Biochemist: Which surface of this Desulfovibrio thermonuclease family protein does the antibody Fv cover?
Target: MQVRGLRDGVTRSVRVYGVDCPELRQPFGPEARAVTETLLRGRVVQVIPTASRRSYRREVAGVVLLDDMIVLQDALVSAGLAWVDNRFCRLAVCDLWRQHQADARMARRGLWAAENPVPPWQWRKMRRHARAGTREPAATGEAPQKRKMNR
Starting design: VH: EVQLVESGGGLVQPGGSLRLSCVASGFTISRSTMNWVRQAPGKGLEWLSYISNGEGYTYYADSVKGRFTISRDNAKNSMYLQMNSLRAEDTAVYYCVRHIIYSYRSGHLSYFFSWGQGTLVTVSS VL: DIVMTQSPLSLPVTPGEPASISCRSSQSLELFFKNYLDWYLQKPGQSPQLLIYLASNRASGVPDRFSGSGSGTDFTLKISRVEAEDVGVYYCMQYYSEYTFGQGTRLEIK

Structural biologist: A helix, the loop leading into it and some neighboring strands, although the starting design has no dependable pose. All structures and changes in binding here are computed, and no measurement confirms them. H: and L: mark the antibody's heavy and light chains, each numbered sequentially; residues without a prefix belong to the target.

Biochemist: What does L:F32L do, in CDR-L1?

Structural biologist: Without a starting pose, L:Phe32 has no assignable contacts. The calculation favors the mutant, making it the best design so far. L:Leu32 rests on Ile48, Val63, Leu65 and Val71, a hydrophobic patch on the strands that probably accommodates leucine better than a rigid ring.

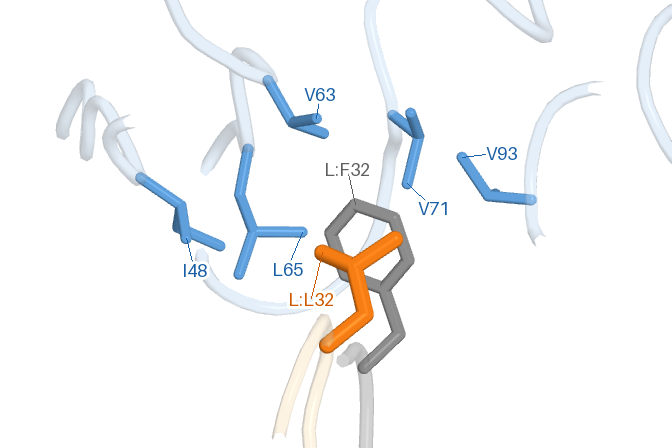
L:F32L beside Ile48, Val63, Leu65 and Val71, with the old side chain gray, the new one orange and target residues blue. Here and below, any dashes link polar atoms that lie close in one sampled model; the description keeps to bonds found in a majority of the models.

Biochemist: And H:I101V, in CDR-H3?

Structural biologist: H:Ile101 lies against Leu96, and its backbone hydrogen-bonds to Gln99. Valine is disfavored and leaves no reliable pose. Being one carbon shorter, it may reach Leu96 less well.

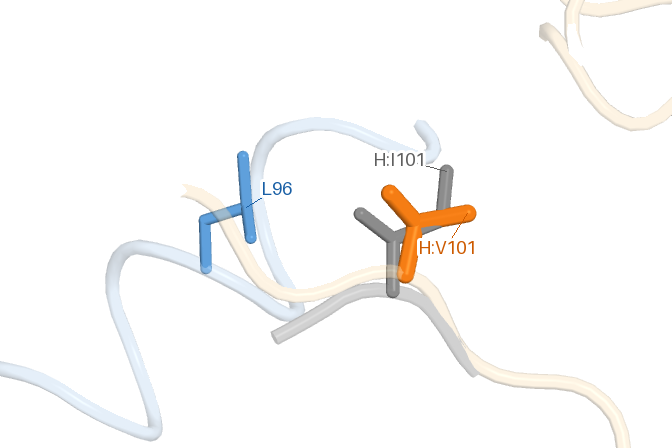
H:I101V near Leu96, overlaid on the earlier design's pose.

Biochemist: What about H:S103T in the same loop?

Structural biologist: H:Ser103 touches Leu96 and makes backbone hydrogen bonds to Gln99 and His100. The calculation strongly disfavors threonine, and the pose becomes uncertain. Branching next to the backbone might disturb those bonds.

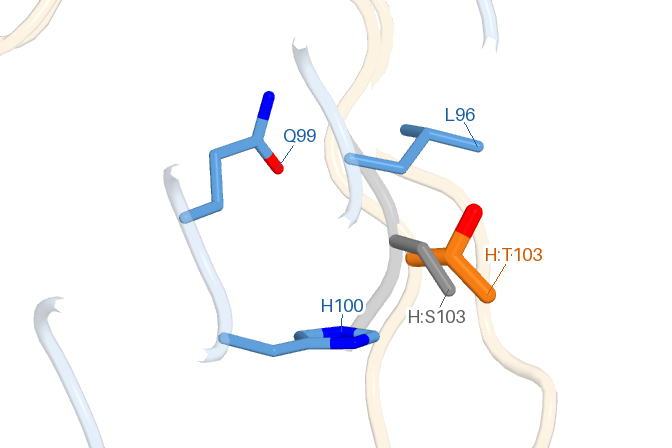
H:S103T with Leu96, Gln99 and His100.

Biochemist: And H:S103R?

Structural biologist: This replaces the same serine on the helix, and the prediction hardly moves. Arginine keeps the backbone bond to Gln99, leans on His100 and forms a salt bridge with Asp74. That bridge may offset losing the Leu96 contact and the His100 bond. Serine stays.

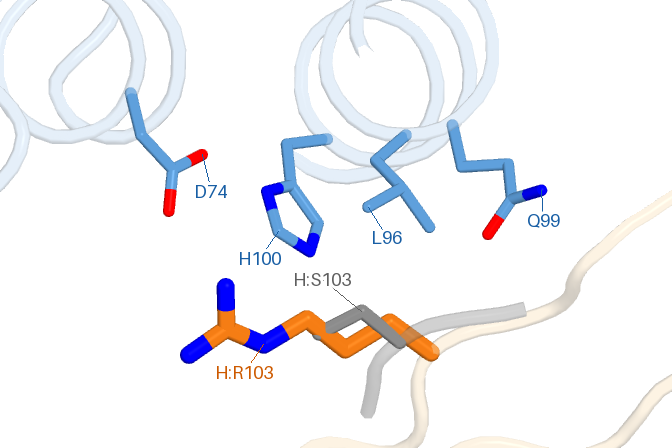
H:S103R with Asp74, Leu96, Gln99 and His100.

Biochemist: How does H:N53P/H:S103L/L:Y95S fare?

Structural biologist: Besides that serine, it replaces H:Asn53 in CDR-H2, which grazes Asp95, Arg98 and Gln99, and L:Tyr95 in CDR-L3, which brushes Ala92. The combination is heavily disfavored, with no trustworthy pose. Proline could strain its loop, but the blame cannot be assigned to one mutation.

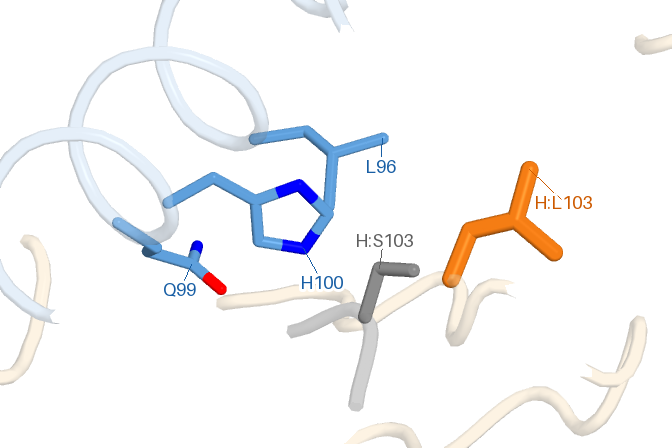
H:S103L with Leu96, Gln99 and His100.

Biochemist: What happens with L:E98D, in CDR-L3?

Structural biologist: L:Glu98 forms a salt bridge with Arg90. The calculation is indifferent, so glutamate remains. Aspartate keeps the bridge and adds a hydrogen bond between the two backbones, suggesting that either acid can serve.

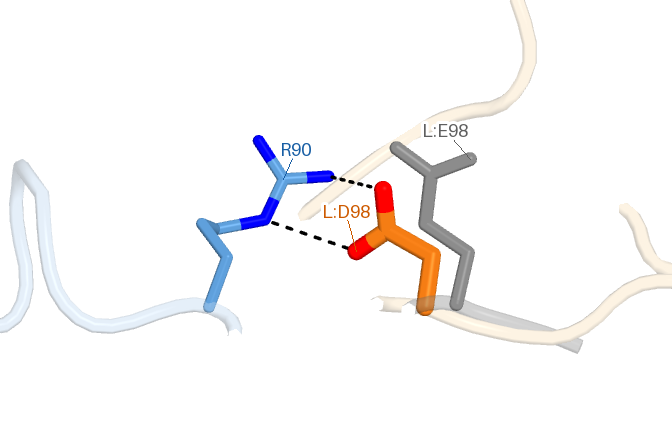
L:E98D beside Arg90.

Biochemist: And H:I101V/L:Y36F/L:E98L?

Structural biologist: H:Ile101 contacts Leu96 and Gln99, L:Tyr36 in CDR-L1 sits against Ala92, and L:Glu98 pairs with Arg90. This mutant is strongly disfavored and has no dependable pose. Valine was already disfavored alone, and leucine cannot make the salt bridge, but the light-chain mutations' separate effects are unknown.

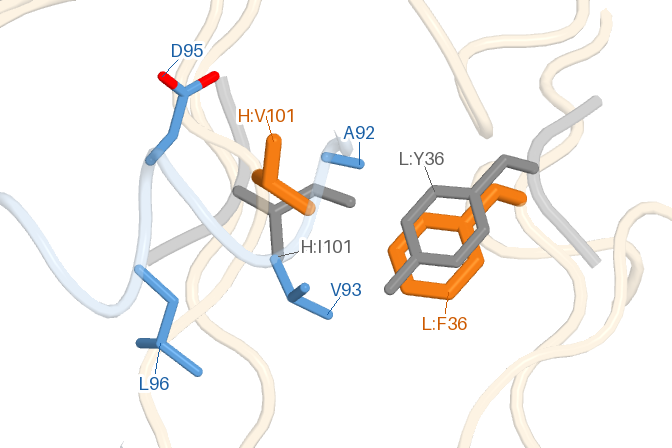
H:I101V and L:Y36F with Ala92, Val93, Asp95 and Leu96.

Biochemist: What does L:Y96F do?

Structural biologist: L:Tyr96 in CDR-L3 packs against Leu91 and bonds to Ala92, backbone to backbone. Phenylalanine is sharply disfavored, and the pose is no longer reliable. Only a hydroxyl is removed, and those contacts do not explain why it matters.

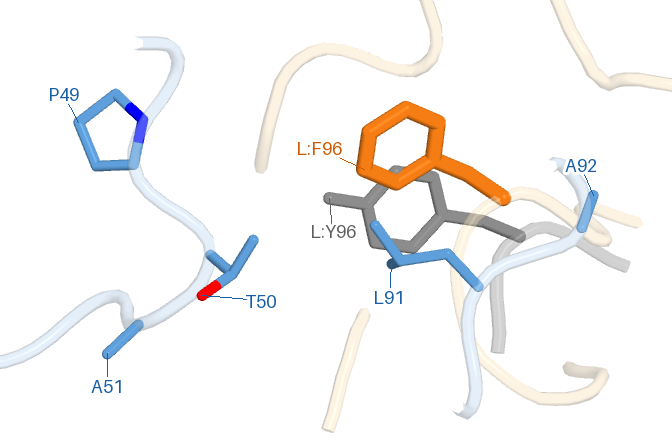
L:Y96F with Pro49, Thr50, Ala51, Leu91 and Ala92.

Biochemist: How about H:R105Y, in CDR-H3?

Structural biologist: H:Arg105 sits near Arg109, two positive charges together. The mutant is neither favored nor disfavored, and arginine stays. Tyrosine finds no consistent partner, and the repulsion it removes was perhaps weak.

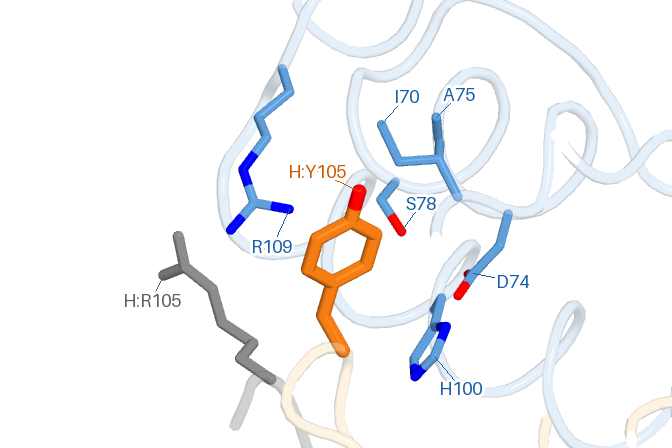
H:R105Y with Asp74, His100 and Arg109.

Biochemist: And L:L32G?

Structural biologist: L:Leu32 covers Ile48, Val63, Leu65 and Val71. The calculation strongly disfavors glycine, which yields no convincing pose. Losing the side chain presumably uncovers the patch and loosens the loop.

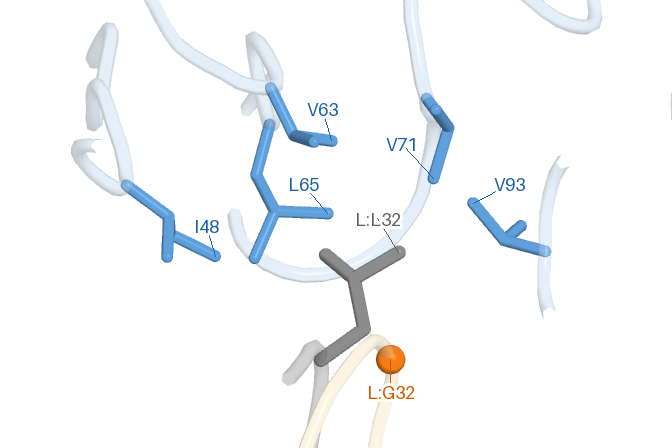
L:L32G with Ile48, Val63, Leu65 and Val71.

Biochemist: What comes of H:S103N?

Structural biologist: Again the starting point is serine against Leu96, bonded to Gln99 and His100. Asparagine is disfavored, with an uncertain pose. Polarity alone seems insufficient, and size cannot be the whole explanation, since arginine is tolerated.

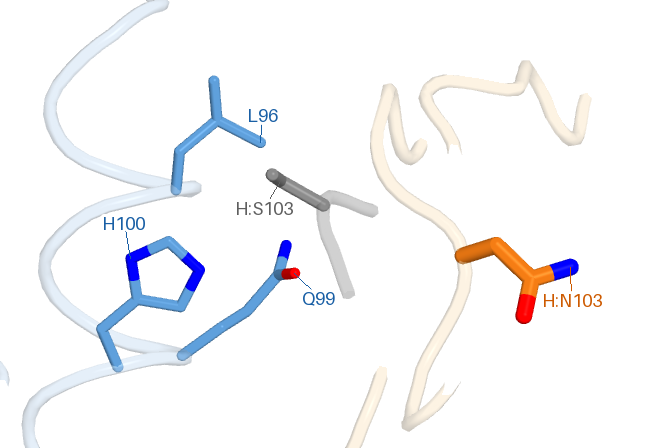
H:S103N near Leu96, Gln99 and His100, overlaid on the earlier design's pose.

Biochemist: And H:E55D/L:F33Y/L:S97E?

Structural biologist: H:Glu55 in CDR-H2 forms a salt bridge with the target's Arg105, L:Phe33 touches Leu65, and L:Ser97 skims Arg90 and Leu91. Together the mutations are favored, and all three enter the best design so far. H:Asp55 hydrogen-bonds to Asn86, L:Tyr33 contacts and hydrogen-bonds to Asp68, and L:Glu97 settles against Arg90 and Leu91. A hydroxyl suits aspartate and an acid suits arginine's surroundings, but no single mutation can take the credit.

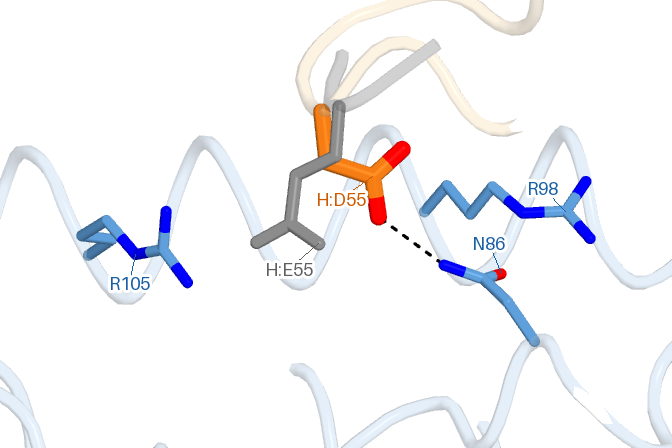
H:E55D with Asn86, Arg98 and Arg105.

Biochemist: What about H:S110I, in CDR-H3?

Structural biologist: H:Ser110 has no lasting contact with the target. The prediction is essentially unchanged, so serine is retained. Isoleucine makes no stable contact either, and although neighboring H:Leu109 now meets Leu96, that brings no evident gain.

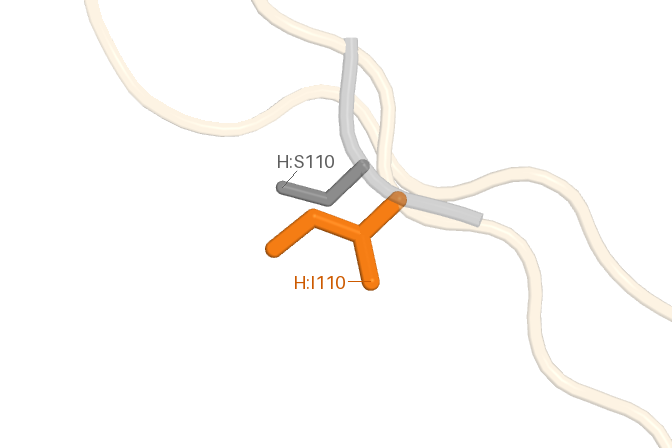
H:S110I, with no target residue close enough to draw.

Biochemist: And H:N53L?

Structural biologist: H:Asn53 only grazes Asp95, Arg98 and Gln99. Leucine is favored by the calculation and joins the best design so far. It packs against all three, probably using the carbon portions of these polar side chains.

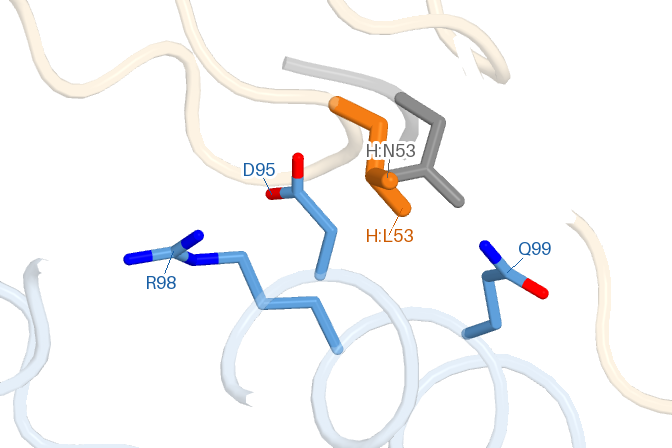
H:N53L with Asp95, Arg98 and Gln99.

Biochemist: What does L:E30L do, in CDR-L1?

Structural biologist: L:Glu30 has no persistent target partner. The calculation favors this mutant, and it is carried forward. Leucine has no such partner either, and H:Tyr50 loses a hydrogen bond to Arg98, so the contacts leave the gain unexplained.

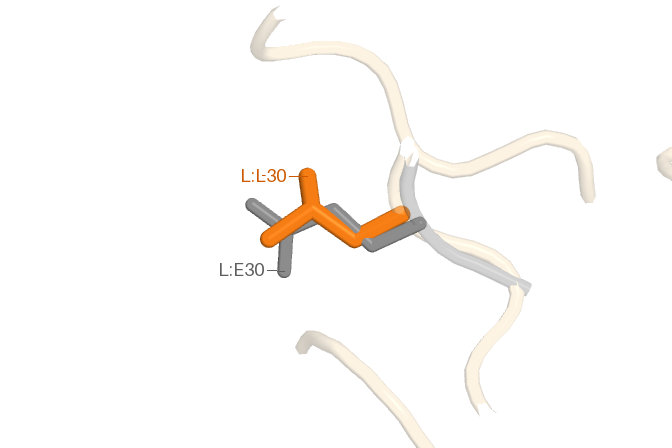
L:E30L, with no target residue close enough to draw.

Biochemist: And H:S103F?

Structural biologist: The serine still touches Leu96 and bonds to Gln99 and His100. Phenylalanine is disfavored. It keeps the Leu96 contact but loses the backbone bonds, which likely accounts for the decline.

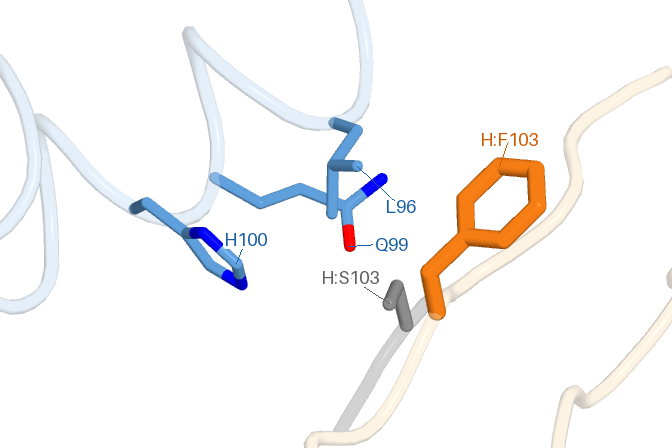
H:S103F with Leu96, Gln99 and His100.

Biochemist: Which design is best overall?

Structural biologist: The one carrying H:N53L/H:E55D/L:E30L/L:F32L/L:F33Y/L:S97E. It is strongly favored over the start, though its predicted interface is only moderately certain.
Final design: VH: EVQLVESGGGLVQPGGSLRLSCVASGFTISRSTMNWVRQAPGKGLEWLSYISLGDGYTYYADSVKGRFTISRDNAKNSMYLQMNSLRAEDTAVYYCVRHIIYSYRSGHLSYFFSWGQGTLVTVSS VL: DIVMTQSPLSLPVTPGEPASISCRSSQSLLLLYKNYLDWYLQKPGQSPQLLIYLASNRASGVPDRFSGSGSGTDFTLKISRVEAEDVGVYYCMQYYEEYTFGQGTRLEIK

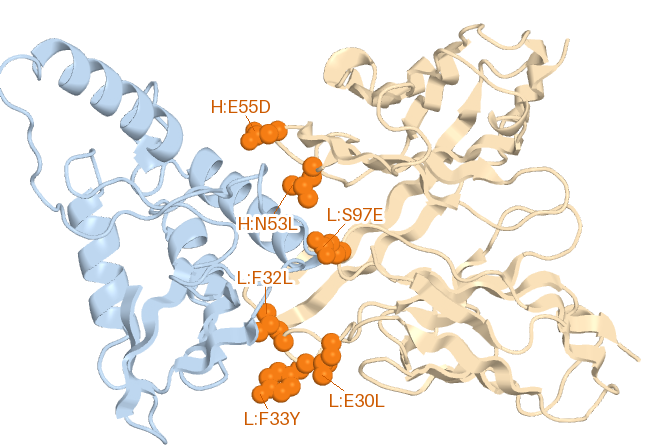
The final complex, with the target pale blue, the binder pale orange and side chains that differ from the start as orange spheres.

Biochemist: So what does this target want from a binder?

Structural biologist: The predictions favor hydrophobic cover on the strands, with leucine at L:32 over Val63, Leu65 and Val71, beside L:Leu31 on Ile48 and Val93. Along the helix they favor leucine at H:53 against Asp95, Arg98 and Gln99, with H:Ile101 and H:Ser103 supplying backbone hydrogen bonds. At the preceding loop they favor tyrosine at L:96 and accept either acid at L:98 opposite Arg90. They also prefer leucine to glutamate at L:30, for unclear reasons.

Polar partners complete the model: L:Tyr33 meets Asp68, L:Glu97 lies against Arg90, and H:Asp55 pairs with the target's Arg105 in the final pose, though these three are supported only as a set. The calculation argues against glycine or phenylalanine at L:32, phenylalanine at L:96, valine at H:101, and threonine, asparagine or phenylalanine at H:103.